Reading the interface between an antibody and an OmpR/PhoB-type domain

A glycine, the one residue with no side chain to shield its backbone, sits in a loop just past a helix at the site studied here. It belongs to the target, an OmpR/PhoB-type domain-containing protein from Hyphomicrobiales. The binder is an antibody Fv.

The target sequence is: MHTLEERVRQLEEILAPSSVDIPVEWGLTITEKRVYACLASRAMASKAMIFQSLYSDQLEEPDPRIIDVFVCKLRKKLKPFGIAIATVRGEGYAL

The starting design is: VH: QVQLVQSGAEVKKPGASVKVSCKAFGVIPTYSAVHWVRQAPGQGLEWVGWIATSEGMTNYAQKFQGRVTMTRDTSISTAYMELSRLRSDDTAVYYCARRRGYSAGLAIWGQGTMVTVSS VL: DIQMTQSPSSVSASVGDRVTIACRASESIGSSLNWYQQRPGKAPQLLIYAAGILQSGVPSRFSGSGSGTDFTLTINSLQPEDFATYYCQQDYELPFTFGGGTKLEIK

Predicted complex (target, then binder):
């Protein structure tokens, strides 16, 4: 019997941008996977682009600076796997 | 296996422009960038900028802003770097380079293109 | 821009020696540091990325360590083919920047 949590996870995966492969061993949360997929699907993603990819049909509008927090978390988790996220100061982030 | 092959050496006079090509052979990720790095004779490596091959979006080091233009032609898997208003201190080997997959670091390099600027 | 400072600028060593090269960033770059080897007349070759991950095909005598601002490249049991110039490079923030290089010469 599938849980509601499992169904929500399946729906969020369908809504994720592109078919970017994200290994399970990276230990990314659903939101972190969405940020990574946004970065991996383009050369540079502005904070606005990342924000829209996460909250385009949002019920609440979180502080846009939360994108910097997710990138910080991504950097820590991706470090052991040799993946770098570059800062484009004043603009956004790039893989 | 991706390989990068660059255009041949160029000799230019001060004030001219040069356009160096970088052709990719092999499987190219849809969303990837070509980096340009130069090295003056006897000197270190200097990052010039990059171009996203799919979108054409660019980022240049401040030193080159206004003089460098990076472009690409996706139909022939080729990136270009054009440097205008050349000076003698632009004499260098110009490399194109790419990452391999998602991994950090520039793992794939062209053979380099010598650009000599002399009067 | 993040400045990368390498030391020493050159080192003279013998085959079989252990050599350590330092690289310092002007601000914290986490582990976003790469090392390159360049032999005379050749393009640079990636040795190490993400501070300590060995690129495929690179001999295990090469190792990298560090995080934040201070990084090292170590070559254990130096071989004749290791006489080259070594560069560190940060990819934490654009523009990417290289260290000034360390030339490793045979004694």
């Amino acid at each position: 019997m599938h849980t509601l949590e499992e169904r929500v996870r399946q729906l969020e995966e369908i809504l994720a941008p592109s078919s970017v492969d994200i290994p399970v061993e990276w230990g990314l949360t659903i939101t972190e996977k969405r940020v990574y997929a946004c970065l991996a699907s383009r050369a540079m993603a502005s904070k606005a682009m990342i924000f829209q990819s996460l909250y385009s049909d949002q019920l609440e509008e979180p502080d846009p600076r939360i994108i910097d927090v997710f990138v910080c978390k991504l950097r820590k988790k991706l470090k052991p796997f040799g993946i770098a996220i570059a800062t484009v100061r004043g603009e956004g982030y790039a893989l | 296996q991706v390989q990068l092959v660059q255009s041949g050496a160029e000799v230019k006079k001060p004030g001219a422009s040069v356009k160096v090509s970088c052709k990719a052979f092999g499987v190219i990720p849809t969303y990837s960038a070509v980096h340009w790095v130069r090295q003056a004779p006897g000197q270190g490596l200097e990052w010039v900028g990059w171009i996203a091959t799919s979108e054409g979006m660019t980022n240049y080091a401040q030193k080159f802003q206004g003089r460098v233009t990076m472009t690409r032609d996706t139909s022939i898997s080729t990136a270009y770097m054009e440097l205008s208003r050349l000076r003698s201190d632009d004499t260098a080997v110009y490399y194109c380079a790419r990452r391999r997959g998602y991994s950090a670091g520039l793992a794939i390099w062209g053979q380099g293109t010598m650009v000599t600027v002399s009067s | 821009d993040i400045q990368m400072t390498q030391s020493p600028s050159s080192v003279s060593a013998s085959v079989g020696d252990r050599v350590t090269i330092a690289c310092r960033a002007s601000e914290s770059i986490g582990s976003s540091l790469n090392w390159y080897q360049q032999r005379p007349g050749k393009a640079p070759q990636l040795l190490i990325y993400a501070a300590g991950i060995l690129q495929s095909g690179v001999p295990s005598r090469f190792s990298g360590s560090g995080s934040g601002t201070d990084f090292t490249l170590t070559i254990n049991s130096l071989q004749p083919e290791d006489f080259a110039t070594y560069y560190c490079q940060q990819d934490y923030e654009l523009p990417f920047t290289f260290g000034g290089g360390t030339k490793l010469e045979i004694k």

Binder residues are marked VH or VL and numbered sequentially along each chain, and unmarked residues belong to the target. Each trial is compared with the current lead, the best design up to that point. All structures and effects come from computational prediction, and none is confirmed by experiment.

The first trial changes VL Glu93 to Lys, reversing a charge in CDR-L3. The starting design has no reliable placement on the target, so the glutamate's contacts are unknown. Should this change go into the affinity-maturation round? No; it is predicted to undermine binding. The variant cannot be placed reliably either, so no contact explains the loss, and the starting design remains the current lead.

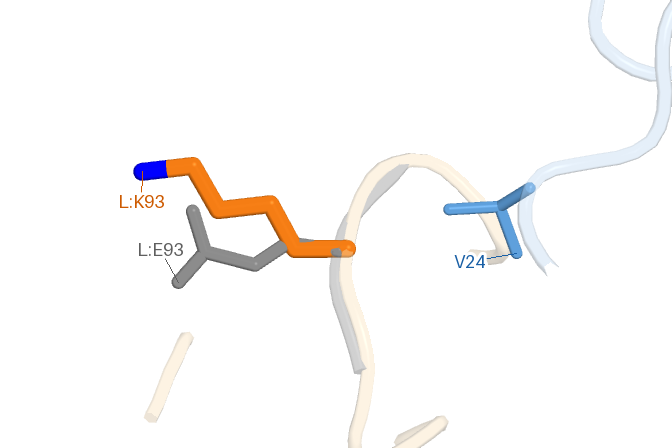
VL Glu93 to Lys is shown near target Val24, with the old side chain in gray, the new one in orange and the target in blue. Only one of the repeated predictions is pictured each time, with dashes for its possible hydrogen bonds; only those that persist from model to model count as bonds in the text.

Two changes come together next: VH Tyr31 to Phe in CDR-H1 and VL Ser31 to Tyr in CDR-L1. Neither old residue has contacts that can be trusted. Would the pair disrupt binding to the target? No, it enhances predicted binding, and both changes enter the current lead.

VH Phe31 rests against Ser41. VL Tyr31 lies against Arg75 and Lys79 and hydrogen bonds to the backbone of Arg75 and Ile83. Tyrosine plausibly suits this spot because its ring can cover long side chains while its hydroxyl reaches the backbone, but neither change can be credited alone.

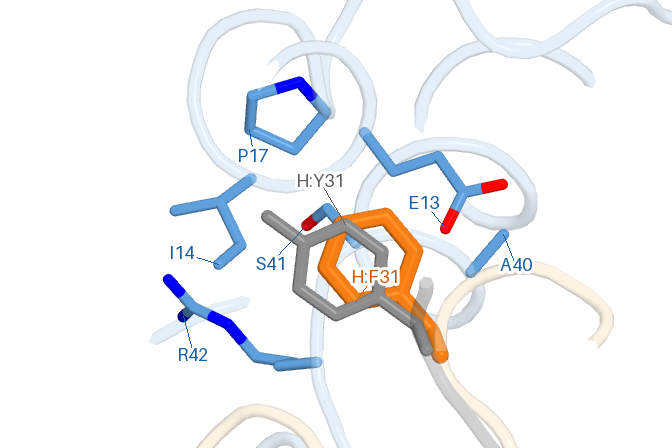
VH Tyr31 to Phe is shown among target residues including Ala40, Ser41 and Arg42.

In CDR-L3, VL Phe96 sits against Ala86. True or false: changing VL Phe96 to Leu strengthens binding? False; predicted binding gets much weaker, and the phenylalanine stays. The variant has no dependable placement. Leucine is also hydrophobic, so the size and flat shape of the ring probably matter here.

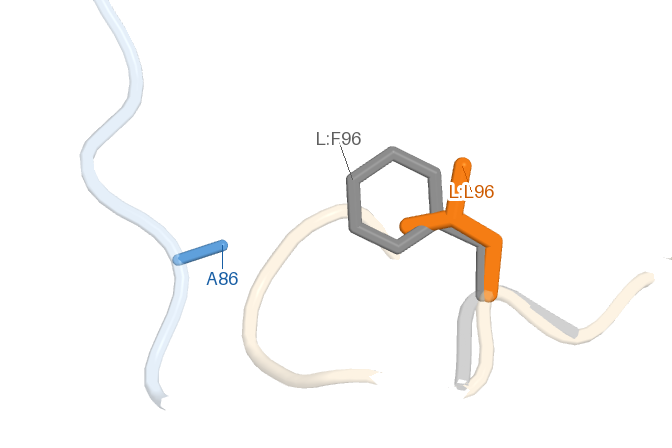
VL Phe96 to Leu is shown beside target Ala86.

VH Asn59, in CDR-H2, only grazes Val88. Should VH Asn59 to Ser go into the maturation round? It is optional; modelled binding seems unaffected. The shorter serine makes no lasting contact with the target, which suggests that the original touch contributes little. The current lead keeps asparagine.

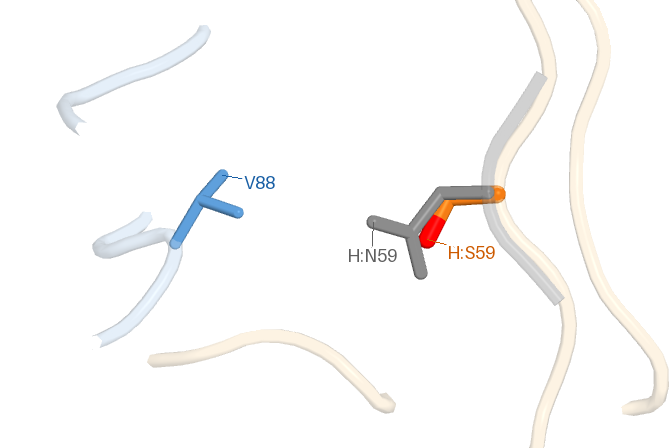
VH Asn59 to Ser is shown beside target Val88.

VL Ile53, in CDR-L2, brushes Lys79, Pro80, Phe81 and Gly82, where the helix gives way to the loop. Would VL Ile53 to Trp disrupt binding? Yes, predicted binding is severely disrupted, so isoleucine stays. No clear binding arrangement remains. A light contact need not mean spare room, and tryptophan's double ring may not fit.

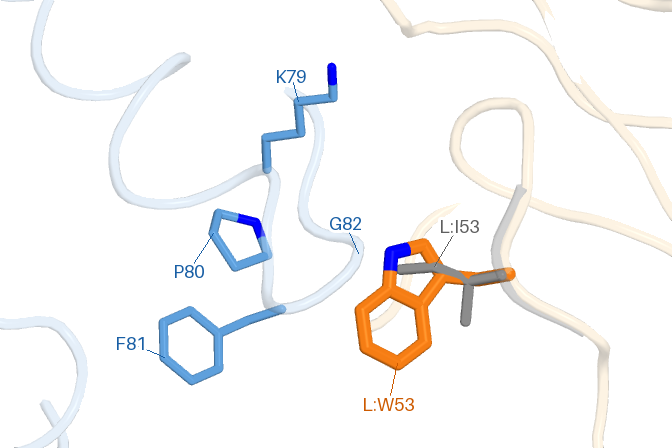
VL Ile53 to Trp is shown with target Lys79, Pro80, Phe81 and Gly82.

The framework residue VL Tyr49 lies against Gly82. True or false: VL Tyr49 to Asp strengthens binding? False; computed binding gets far weaker, and the change is dropped. The antibody's position becomes uncertain. A ring can lie close against a glycine, whereas aspartate likely gives up that cover and brings a charge that is costly to bury.

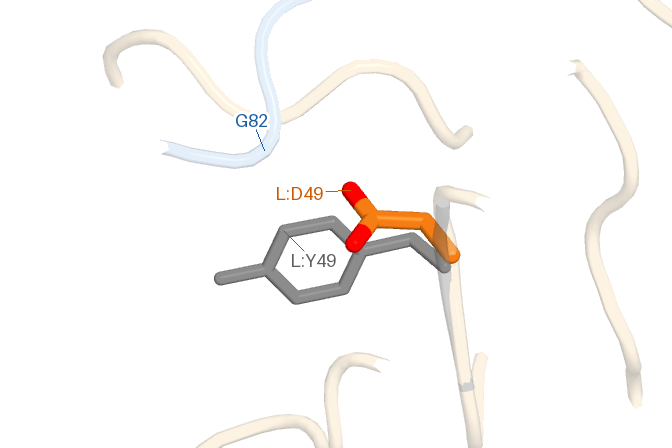
VL Tyr49 to Asp is shown beside target Gly82.

On another target loop, VH Glu55 of CDR-H2 presses against Arg42 and Ala43 and hydrogen bonds to the Ala43 backbone. Should VH Glu55 to Trp be carried forward? No; it is expected to undermine binding badly. The variant yields no trustworthy contacts. Tryptophan cannot accept a hydrogen bond as glutamate does, and its bulk may also crowd the loop.

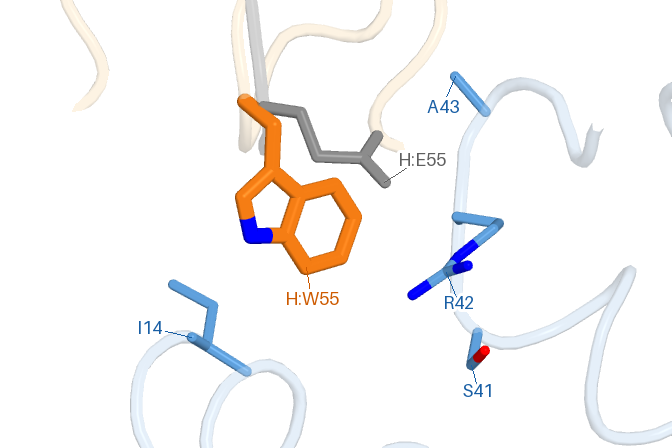
VH Glu55 to Trp is shown with target Ile14, Ser41, Arg42 and Ala43.

In CDR-H3, VH Ser103 just reaches Gly82. Would VH Ser103 to Leu disrupt binding? No, it enhances modelled binding and joins the current lead. Leucine settles against Gly82, and its larger nonpolar surface probably turns a glancing touch into useful packing.

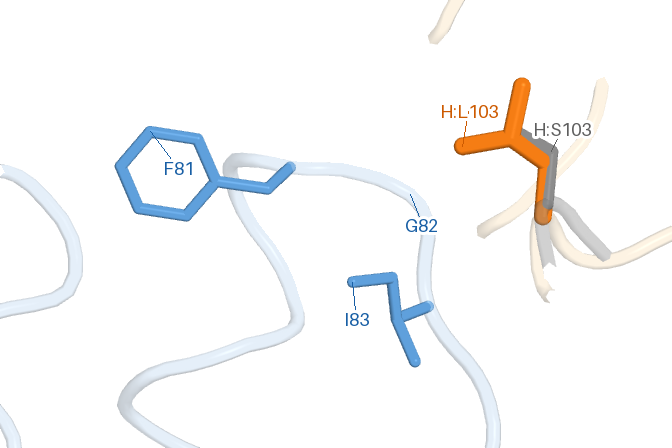
VH Ser103 to Leu is shown with target Phe81, Gly82 and Ile83.

VL Ile53 still skims the stretch from Lys79 to Gly82. True or false: VL Ile53 to Met strengthens binding? False; predicted binding gets weaker, and isoleucine is retained. Methionine keeps only faint contact with Pro80 and Gly82. Together with the tryptophan result, this suggests that a compact, branched shape matters beyond simply being hydrophobic.

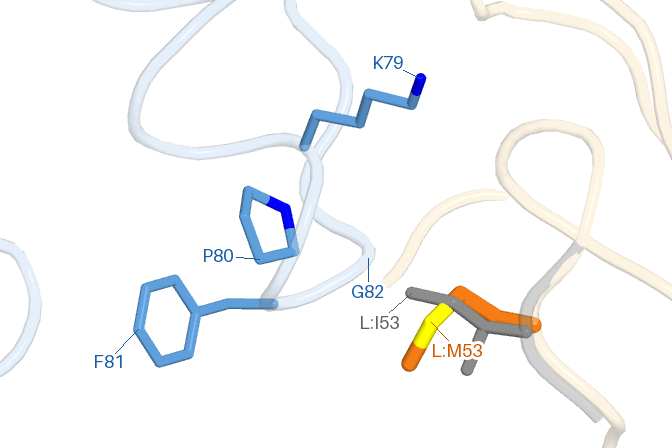
VL Ile53 to Met is shown with target Lys79, Pro80, Phe81 and Gly82.

The next trial pairs VH Ala104 to Ser with VL Ile53 to Asn. The alanine, in CDR-H3, forms a backbone-to-backbone hydrogen bond with Gly82, and the isoleucine lightly touches the same helix end as before. Should this pair go into the maturation round? No; it seems to undermine predicted binding severely.

The variant has no settled position on the target. Both changes put polar groups near a patch that otherwise meets nonpolar surfaces, which may be the cause, but their effects cannot be separated.

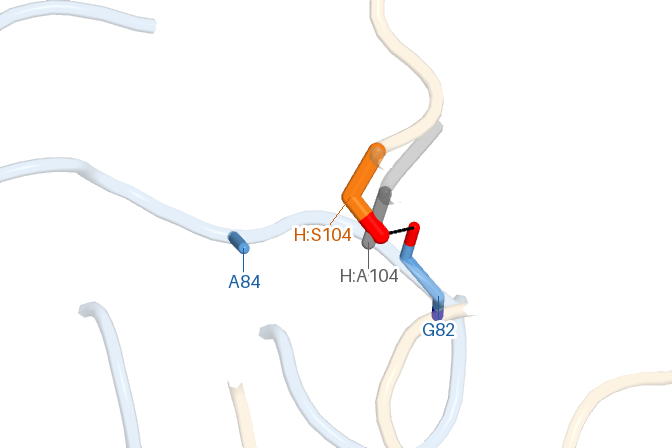
VH Ala104 to Ser is shown with target Gly82 and Ala84.

VH Ala104 therefore remains, with its backbone bonded to Gly82. Would VH Ala104 to Ile, made alone, disrupt binding? Yes, computed binding is heavily disrupted, and alanine stays. There is no reliable structure to inspect. A backbone bond requires the two chains to approach closely, however, and a bulkier side chain could hold them apart.

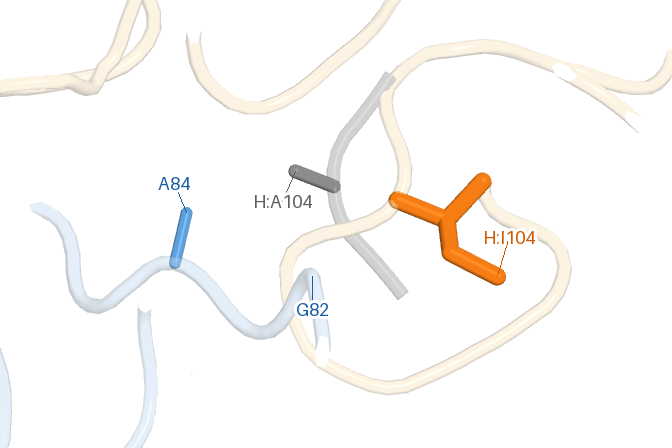
VH Ala104 to Ile is shown with target Gly82 and Ala84.

VL Tyr92, in CDR-L3, leans on Arg75, and its backbone hydrogen bonds to Arg75 and to the backbone of Thr87. True or false: VL Tyr92 to Arg strengthens binding? False; modelled binding gets far weaker, so tyrosine is kept. The complex is no longer well defined. The change removes a ring and sets a positive charge beside Arg75, where repulsion could also unsettle the backbone bonds.

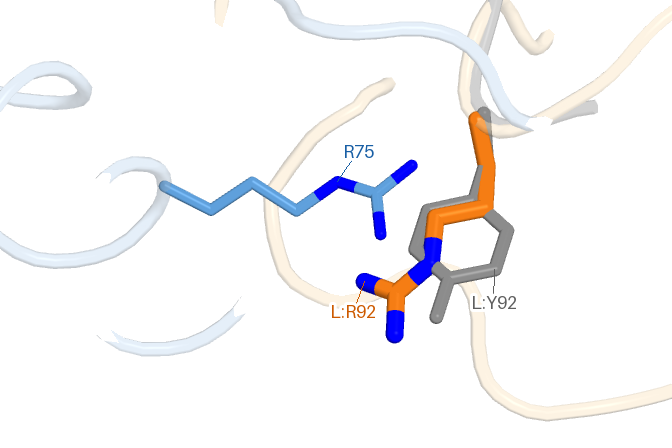
VL Tyr92 to Arg is shown beside target Arg75.

Back in CDR-H2, VH Ala52 nestles against Ala43. Should VH Ala52 to Ser go into the maturation round? Yes; it is predicted to boost binding and becomes part of the current lead. Serine rests against Ala43 just as alanine does, with no new hydrogen bond to the target, so the contacts do not explain the gain.

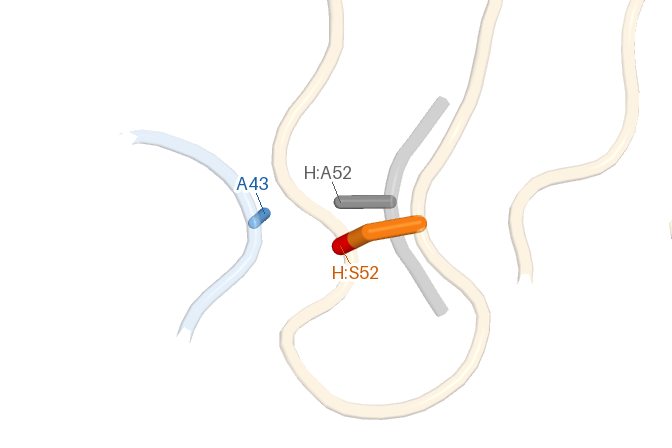
VH Ala52 to Ser is shown beside target Ala43.

VL Gly52, in CDR-L2, has no consistent contact with the target. Would VL Gly52 to Asp disrupt binding? No, it enhances predicted binding, and the current lead takes it on. The aspartate forms a salt bridge with Lys79. Unlike aspartate at VL position 49, it gains a charged partner without sacrificing an existing contact, which likely accounts for the difference.

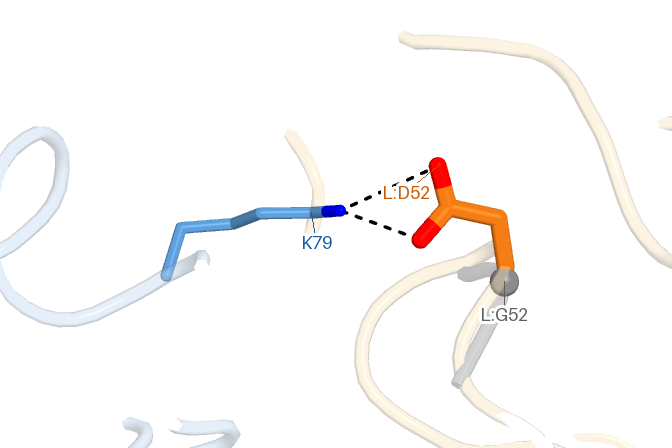
VL Gly52 to Asp is shown beside target Lys79.

Another trial combines VL Tyr49 to Glu with VL Tyr92 to Thr. The first tyrosine covers Gly82, while the second lies against Arg75 and bonds through its backbone to Arg75 and Thr87. True or false: this pair strengthens binding? False; computed binding gets much weaker, and both tyrosines stay. The variant cannot be positioned with confidence. Lost aromatic packing would fit the earlier results at both positions, though this trial cannot divide the blame.

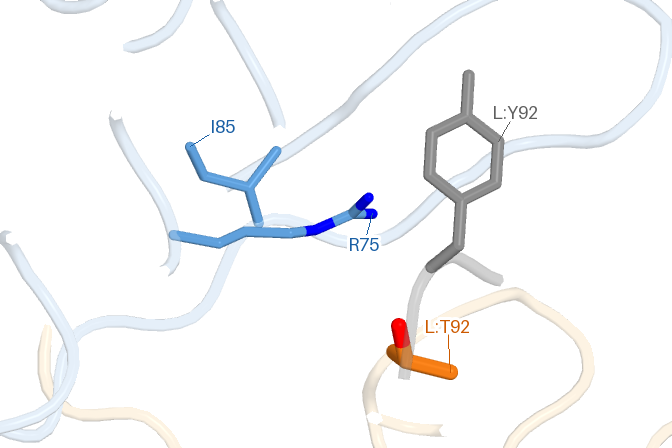
VL Tyr92 to Thr is shown with target Arg75 and Ile85.

The best design overall carries VH Tyr31 to Phe, VH Ala52 to Ser, VH Ser103 to Leu, VL Ser31 to Tyr and VL Gly52 to Asp. It ranks far above the start in predicted binding, although confidence in its modelled interface is only moderate.

Its sequence is: VH: QVQLVQSGAEVKKPGASVKVSCKAFGVIPTFSAVHWVRQAPGQGLEWVGWISTSEGMTNYAQKFQGRVTMTRDTSISTAYMELSRLRSDDTAVYYCARRRGYLAGLAIWGQGTMVTVSS VL: DIQMTQSPSSVSASVGDRVTIACRASESIGYSLNWYQQRPGKAPQLLIYAADILQSGVPSRFSGSGSGTDFTLTINSLQPEDFATYYCQQDYELPFTFGGGTKLEIK

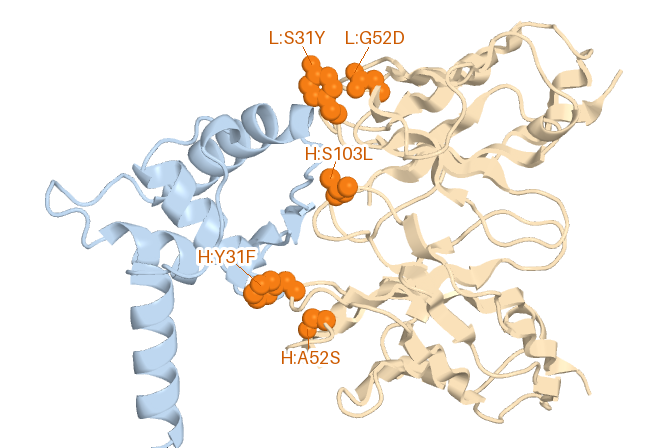
The whole complex is shown with the target in pale blue, the binder in pale orange and the side chains that differ from the start as orange spheres.

What, then, does this target want from a binder? Around Gly82, the predictions favor close, largely nonpolar cover: a ring at VL Tyr49, a branched side chain at VL Ile53, packing from VH Leu103, and a small VH Ala104 whose backbone bonds to the glycine. Along the neighboring helix, they favor VL Tyr92 against Arg75 and the acidic VL Asp52 opposite Lys79. VL Tyr31 on Lys79 and VH Phe31 on Ala40 and Ser41 are supported only as a pair.

At the target's strand, the preferred design sets the ring of VL Phe96 on Ala86, while VL Tyr92 and VL Leu94 bond to Thr87 backbone to backbone. VL Glu27 and VL Glu93 form salt bridges with Arg89, which may be why lysine at VL position 93 fares worse. Near Ala43, the predictions favor a hydrogen bond acceptor at VH Glu55 and the small VH Ser52. VH Trp50, VH Met57, VH Arg99 and VH Tyr102 also contact the target, but no trial tests them.

The predictions argue against trading the contacting VL rings for smaller or charged side chains, adding bulk at VL Ile53, VH Glu55 or VH Ala104, and placing positive charge beside Arg75 or Arg89.